The target is a DUF982 domain-containing protein from Mesorhizobium.

Target sequence: MAPIWFVPPVFVKTETGVRHGCNNAKEALEQLKIWTRRGPRWHKAVTLCLSALEGDSIDPHIIRKAFEAAAKEANVYLSPE

Starting antibody Fv, numbered sequentially along each of VH and VL: VH: EVQLVESGGGVVQPGRSLRLSCAASGFTVRDDDMHWVRQAPGKGPEWVAVISSGEGNKHSADSVKGRFTISRDNSFNTLYLQMNSLGPEDTAVYYCARALELIYPGHPSMLFTFWGQGTLVTVSS VL: QSVLTQPPSVSGAPGQRVTISCTGSSSNVIASLQIHWYQQLPGRAPKLLIFDDHVRMSGVPDRFSGSKSGTSASLAITGLQTEDEAYYYCQSSLGGGLAVVFGGGTKVTVL

A model of the two together, with the target as the first chain:
């Protein structure tokens, strides 16, 4: 399977305040699993990321959009500049 | 397609050793925390061991500590479970699994997101 | 004591609702834990169905739902179908995350 890449990356603020770019479902899930705000956007993003990592064919733009929404819900989203 | 295929199960006598393998495809085992989970006949699953991503730190359940060793070979993308001093209580289907650890208010929670098909180990005289 | 307790079996006719409970050795422990649910079809590995008490995995029908009160967690199946006949397990992590525990399982029988 081709890699699942976010184009462009989604940028988030880490626990230490550092700007971090997330490029794919695995990197997104590494961020999602430590966030404490877990609303409906978080639920959708996690389930999509897990499905992608299990090998389901999911359009990366759908996953990226869901992850971006989860980051905004968690108040950790950073604009690209 | 992601796959986990366990092998190496069989019937063994008490006190003997057995090595299980879990061949992974569709992802790189070094990049995930990988687990063994077993299920005795008619019972719920029981967690056995984990090897962490990257550095490969290992932990095992008290019920198997000192007898079972988890390991991996990144060249063959394969997870192993070396089982020594087997007894009848070790009879079970053994699964390898991927997991997700969620950090929830200071109480990490582990969930097993993908499981292989399992391999049966029977310890009997 | 870290055992999660489930009823050994529940049954219902097609179209009915069944519920499966999951209780810990102390009622207050359940309130502080996240409960995950697995379905195990005959002859197959367990499959993650619901996590974090109530979040359905992709592809899980909405007739499956999870909930938690202060004393127990529950999995409900509404509109019961013959393909729902399986074993169901609850699972959690105790004390620091390495104490993974599963319930003993509940067989759902469709009459």

All structures and outcomes described here are computed predictions about the binding interface, not measurements.

## Variant 1: VH E101W

VH E101, in CDR-H3, only grazes target K33 and is replaced by tryptophan. The prediction is that E101W likely disfavors complex formation, so the starting design remains the incumbent. The indole engages K33 no better than glutamate does, although VH P105 now rests against target T36. A large aromatic group with little to bury against is probably a liability.

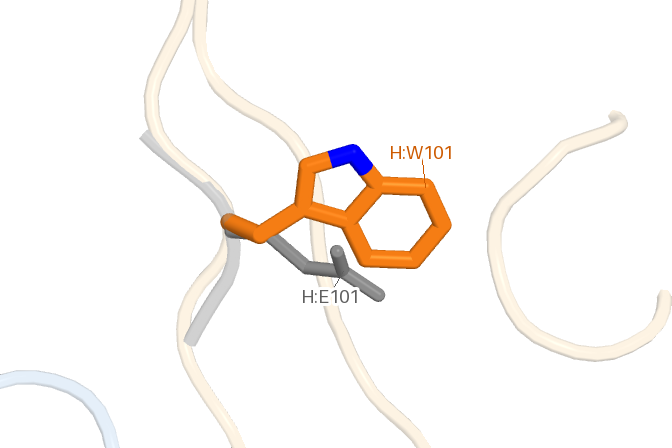
VH E101W, with the old side chain in gray and the new in orange; target residues, blue in close-ups, are too distant to be drawn here. Throughout, dashed lines are the polar contacts of just the one model drawn; the description keeps to bonds found in a majority of the models.

## Variant 2: VH R98V/E101W/I103E with VL S58T

In CDR-H3, VH R98 hydrogen-bonds to the backbone of target L53, and VH E101 grazes target K33. VH I103 lies against target I34 while its backbone bonds to K33 and R38. VL S58, in CDR-L2, hydrogen-bonds to target S51. With all four mutated, the computed call on binding is unfavorable.

VH V98 has no lasting contact, and VH E103 keeps only the bond to R38, while VL T58 both bonds to and packs against S51. Elsewhere, VH D31 loses its bond to target K26 and VH L102 leaves K33, among other shifts. New contacts from VH V2 and F114 to target L53 apparently fail to compensate, though no single mutation can be blamed.

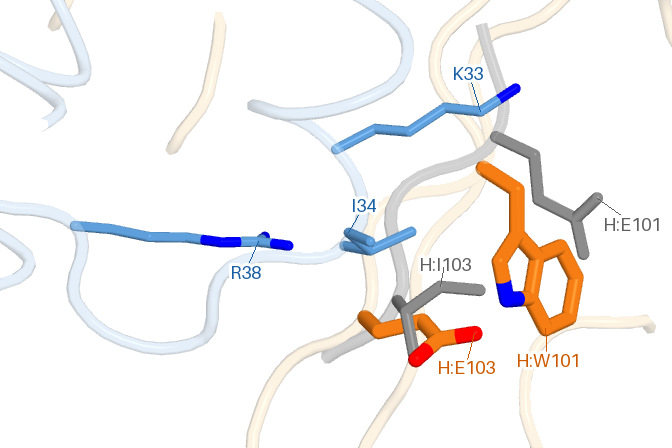
VH I103E/E101W, with target K33, I34 and R38.

## Variant 3: VH R98T/L102F/I103V with VL F51V

VH R98 bonds to the backbone of target L53, VH L102 rests on target K33 and W42, and VH I103 engages target K33, I34 and R38. The framework residue VL F51 covers W42, V46 and T47 on a target helix. On this prediction, the four mutations would make binding much weaker.

The antibody can no longer be placed reliably on the target, so there are no new contacts to read. Loss of the arginine's reach and of the phenyl ring at VL 51 are both plausible causes, which this variant cannot separate.

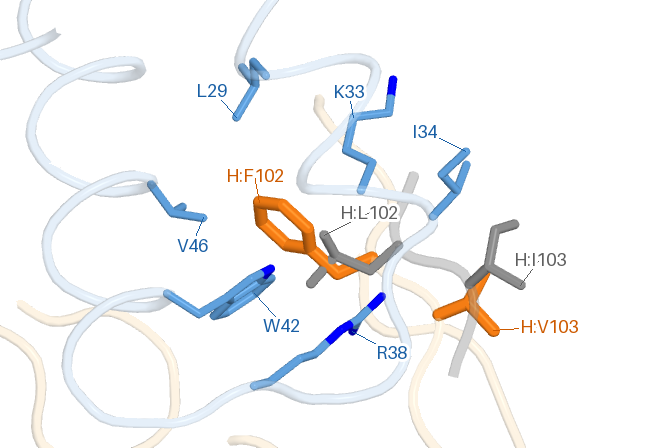
VH L102F/I103V, with target L29, K33, I34, R38, W42 and V46.

## Variant 4: VL S58N

VL S58, the hydrogen-bond partner of target S51, becomes asparagine. As modelled, S58N likely favors complex formation, and this variant becomes the incumbent. The bond to S51 persists and no new contact appears, so the contacts alone do not explain the gain. The longer amide may meet the target hydroxyl with better geometry.

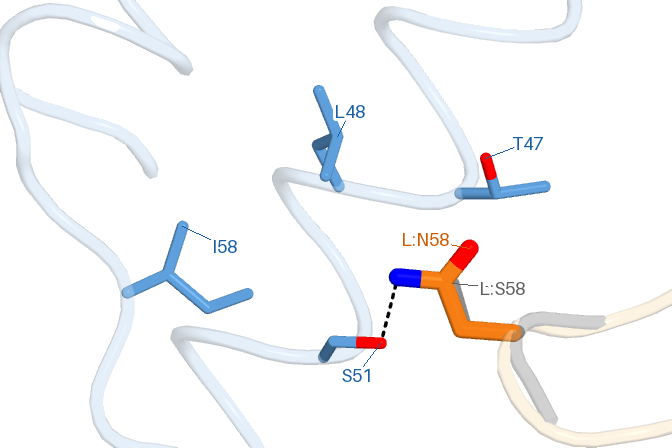
VL S58N, with target T47, L48, S51 and I58.

## Variant 5: VH L100V

In the incumbent, VH L100 of CDR-H3 nestles among target L29, K33 and L50. Valine is evaluated in its place, and the predicted effect on binding is unfavorable. Shorter by a carbon, it retains only L29. Leucine, which stays, appears to supply the reach needed in this setting to span the target leucines and the aliphatic stem of K33.

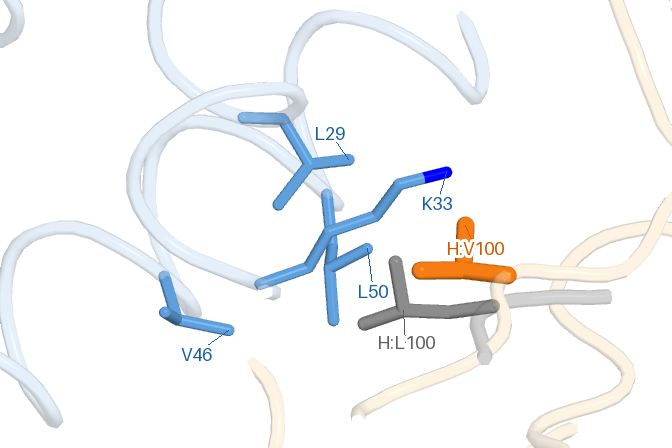
VH L100V, with target L29, K33, V46 and L50.

## Variant 6: VH E101L

Leucine replaces VH E101, whose contact with target K33 is marginal. On this prediction, E101L would make binding weaker, and it is dropped. Leucine stays just as peripheral, while VH P105 gains contact with target T36 and VL D52 bonds to target H43. These additions do not account for the decline. As with tryptophan, a hydrophobic side chain may be ill suited to a site that the target scarcely covers.

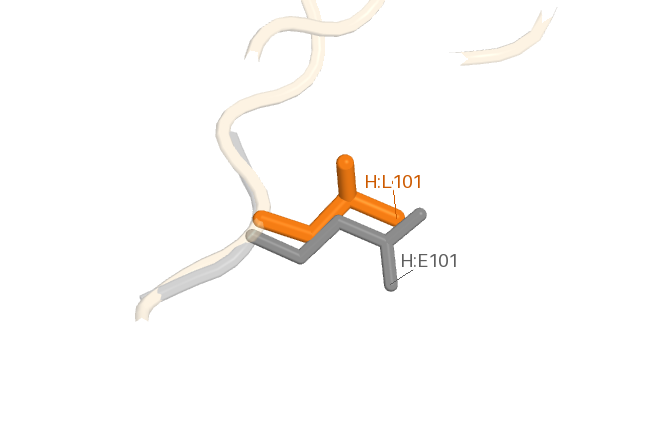
VH E101L, with no target residue near enough to be drawn.

## Variant 7: VL F51T

VL F51 spreads its ring over target W42, V46 and T47, and here it alone is changed, to threonine. The computed result is that F51T likely disfavors complex formation by a wide margin. No dependable bound arrangement emerges, and the incumbent stands. A small polar side chain presumably cannot cover this largely nonpolar patch, which suggests that VL F51V contributes to the result of variant 3.

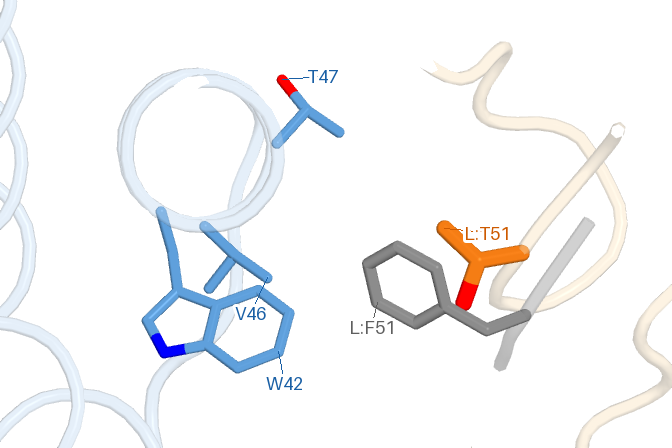
VL F51T, with target W42, V46 and T47.

## Variant 8: VL H54E

VL H54, in CDR-L2, brushes target H43. When glutamate is evaluated here, the computed call on binding is neutral, and histidine is kept. The carboxylate also only brushes H43. An acid can pair with a histidine, but these side chains probably meet too loosely for that to matter.

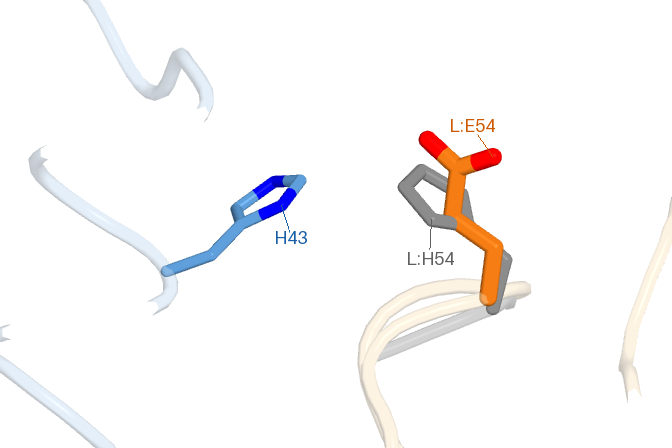
VL H54E, with target H43.

## Variant 9: VH I103Q

VH I103 leans on target I34 and uses its backbone to hydrogen-bond to target R38 and the main chain of K33. On this prediction, glutamine would make binding no different, so isoleucine remains. All of these contacts survive. Backbone bonds need no particular side chain, which may explain the tolerance, although glutamate preserves less of this arrangement amid the other mutations of variant 2.

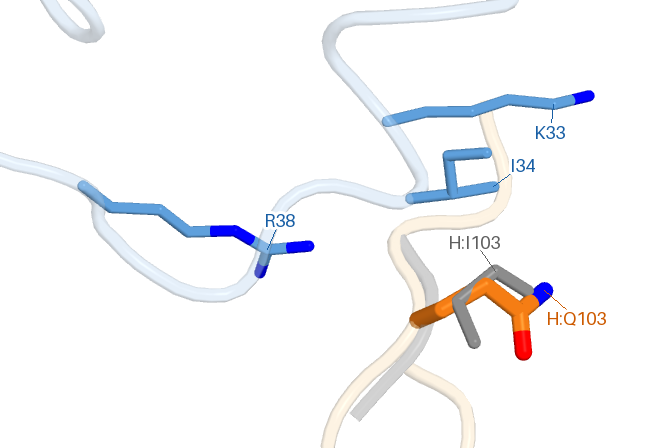
VH I103Q, with target K33, I34 and R38.

## Variant 10: VH E101N

VH E101, at the fringe of target K33, becomes asparagine. In the model, E101N likely leaves complex formation unaffected, and it is not adopted. The contact with K33 remains faint. Since a neutral amide is tolerated where tryptophan and leucine are not, polarity seems to matter more here than negative charge.

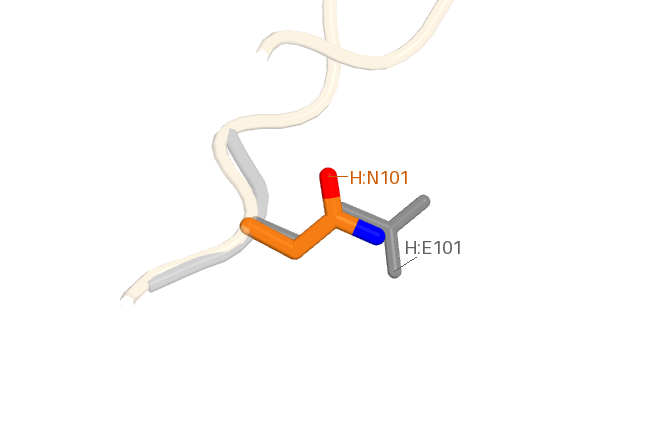
VH E101N, with no target residue within drawing distance.

## Variant 11: VH T113F

VH T113, in CDR-H3, sits against target L50. Phenylalanine is evaluated at this position, and the predicted effect on binding is favorable. T113F joins VL S58N in the incumbent.

The ring keeps L50 and extends to target L53 and E54, while VH L100 loses touch with target L29. The gain probably comes from covering more of the helix, whose leucines offer a natural seat for an aromatic ring.

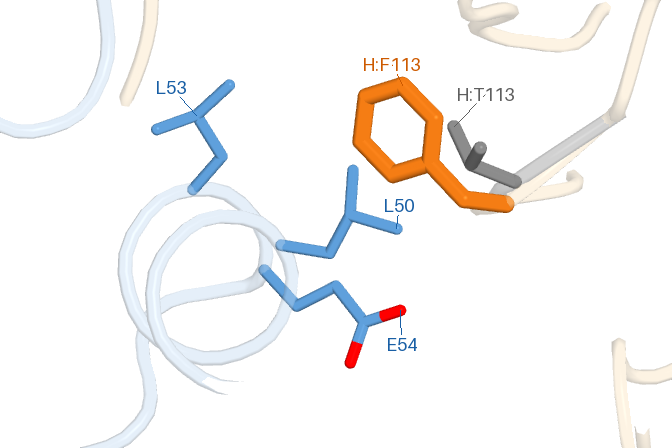
VH T113F, with target L50, L53 and E54.

## Variant 12: VL N58T

Threonine replaces VL N58, which hydrogen-bonds to target S51. On this prediction, N58T would leave binding about the same, and asparagine is retained. Threonine packs against S51 without the bond, and VH Y104 loses a hydrogen bond to target R38. Close packing may offset these losses, or such bonds may be worth little where water competes for them.

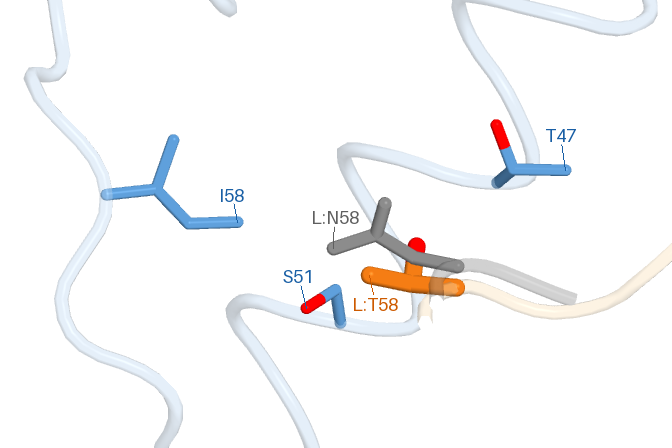
VL N58T, with target T47, S51 and I58.

## Variant 13: VH F113S

VH F113, lying across target L50, L53 and E54, becomes serine. The prediction is that F113S likely disfavors complex formation, so phenylalanine stays. Serine hardly reaches L50. VH L100 regains target L29 and L50, but this seems insufficient to replace the ring. With both threonine and serine faring worse than phenylalanine, VH 113 appears to reward nonpolar bulk.

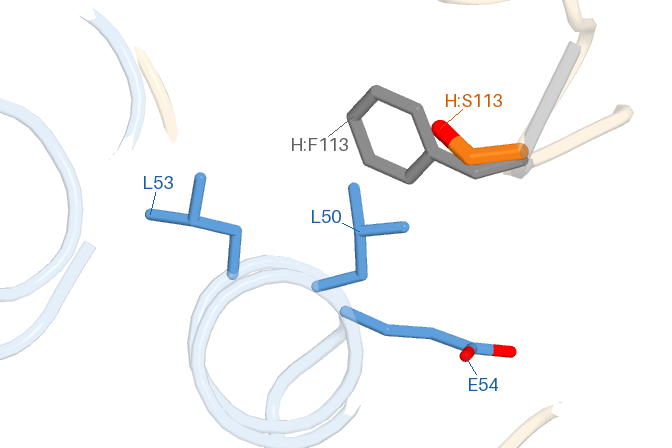
VH F113S, with target L50, L53 and E54.

## Variant 14: VH S52T

VH S52, in CDR-H2, makes no sustained contact with the target. Threonine is evaluated in its place, and the computed call on binding is neutral, leaving the incumbent unchanged. The new residue is equally uninvolved, and its extra methyl group presumably finds no target surface to act on.

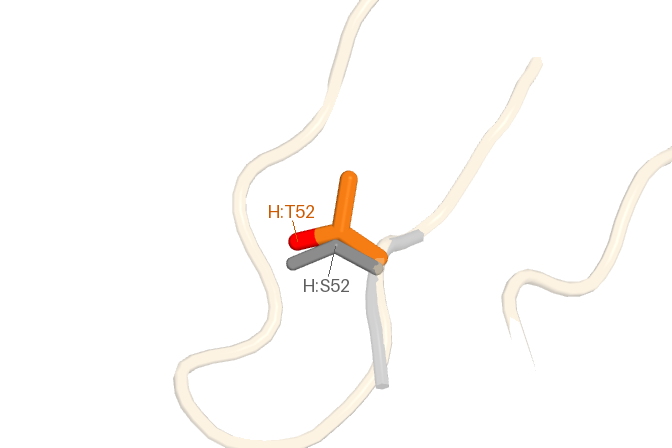
VH S52T, with no target residue close enough to appear.

## Variant 15: VH L100V

With phenylalanine at VH 113, VH L100 rests only on target K33, and valine is now tried in this background. On this prediction, L100V would make binding no different, and leucine is kept.

Valine touches both target L29 and K33. The same mutation costs contacts in variant 5, but here leucine has fewer to give up. The value of length at VH 100 therefore seems to depend on what occupies VH 113.

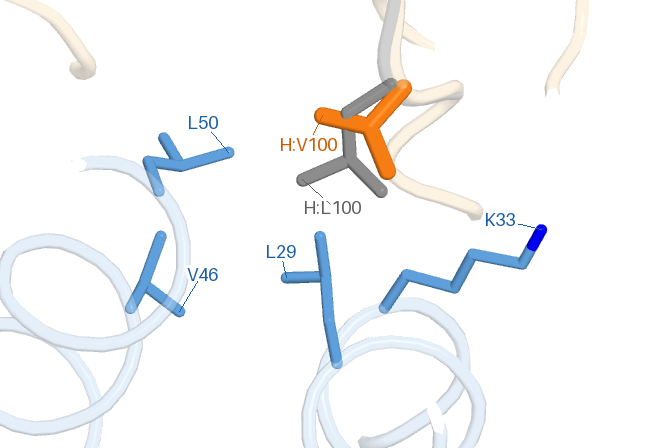
VH L100V, with target L29, K33, V46 and L50.

## Variant 16: VH L100V/G106D/F113S with VL N58S

VH L100 touches target K33, VH G106 in CDR-H3 has no persistent target contact, VH F113 covers target L50, L53 and E54, and VL N58 bonds to target S51. As modelled, the four mutations together likely disfavor complex formation strongly, and none is carried forward.

VH V100 reaches target L29, K33 and L50, and VL S58 keeps the bond to S51, but VH S113 only skims L50 and E54. VH D106 stays clear of the target. Removing the ring and undoing VL S58N probably add up to much of the loss. Replacing glycine could also strain the loop, but G106D is not tested alone.

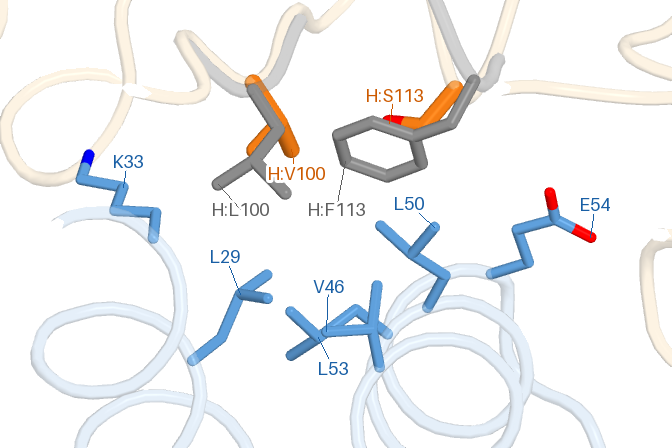
VH L100V/F113S, with target L29, K33, V46, L50, L53 and E54.

## Variant 17: VH L100V/L102F/L111I with VL F51M

Within CDR-H3, VH L100 touches target K33, VH L102 lies on target K33 and W42, and VH L111 grazes target L50. VL F51 covers target W42, V46 and T47. The four mutations are evaluated together, and the computed call on binding is favorable. All enter the incumbent.

VH V100 contacts L29, K33 and L50 of the target, VH F102 adds V46 to K33 and W42, and VH I111 remains marginal. VL M51 holds W42 and V46, while VL M57 takes over T47. VL D52 and N58 gain packing against target H43 and S51, respectively. In exchange, VH I103 gives up target K33 and I34, and VH Y104 loses its hydrogen bond to target R38.

Fuller packing on the target helices plausibly outweighs the lost bonds, with a larger ring at VH 102 complementing a flexible methionine at VL 51. The credit belongs to the set, however, since L100V alone is neutral in this background and L102F also occurs in the poorly faring variant 3.

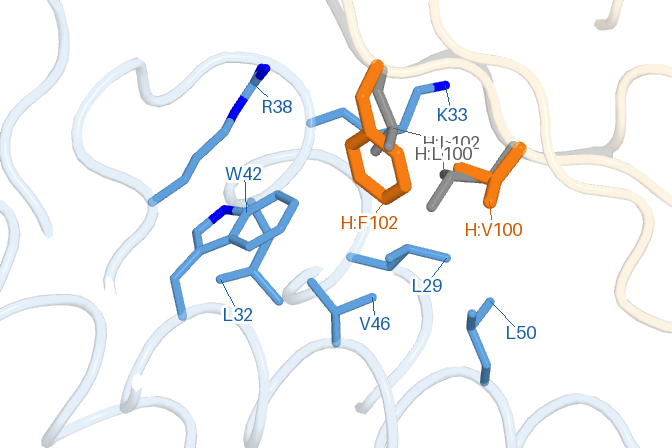
VH L102F/L100V, with target L29, L32, K33, R38, W42, V46 and L50.

## The resulting design

Variant 17 is the best design overall, and its predicted binding is far better than that of the start, with a confidently modelled interface. It carries VH L100V/L102F/L111I/T113F and VL F51M/S58N.

Final sequence: VH: EVQLVESGGGVVQPGRSLRLSCAASGFTVRDDDMHWVRQAPGKGPEWVAVISSGEGNKHSADSVKGRFTISRDNSFNTLYLQMNSLGPEDTAVYYCARAVEFIYPGHPSMIFFFWGQGTLVTVSS VL: QSVLTQPPSVSGAPGQRVTISCTGSSSNVIASLQIHWYQQLPGRAPKLLIMDDHVRMNGVPDRFSGSKSGTSASLAITGLQTEDEAYYYCQSSLGGGLAVVFGGGTKVTVL

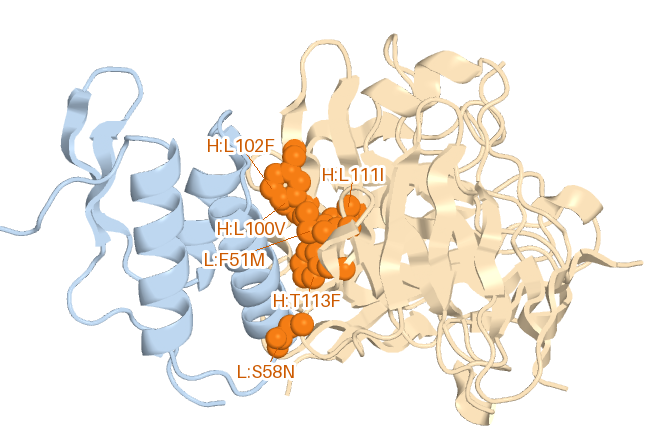
The whole final complex, with the target in pale blue, the binder in pale orange and the side chains that differ from the start as orange spheres.

## What the target asks of a binder

The predictions favor broad nonpolar coverage of the target's helices. Target W42 and V46 call for a sizeable hydrophobic residue at VL 51, either phenylalanine or, in the final combination, methionine alongside VH F102. The surface around target L50 and E54 suits an aromatic ring at VH 113. VH 100 supplies an aliphatic group near target L29 and K33, and valine suffices once that ring is present.

Around this core, the favored design keeps a salt bridge from VH D32 and a backbone hydrogen bond from VH D31, both to target K26. VH R98 bonds to the backbone of target L53, the backbone of VH 103 to target R38, and VL D52 to target H43. Opposite target S51, asparagine at VL 58 is preferred to serine, with threonine about as good as asparagine.

The predictions argue against small side chains at VL 51 or VH 113, and against hydrophobic ones at VH 101, which is best left polar. The changes tried at VH 52 and VL 54, where the target is scarcely engaged, bring no expected benefit.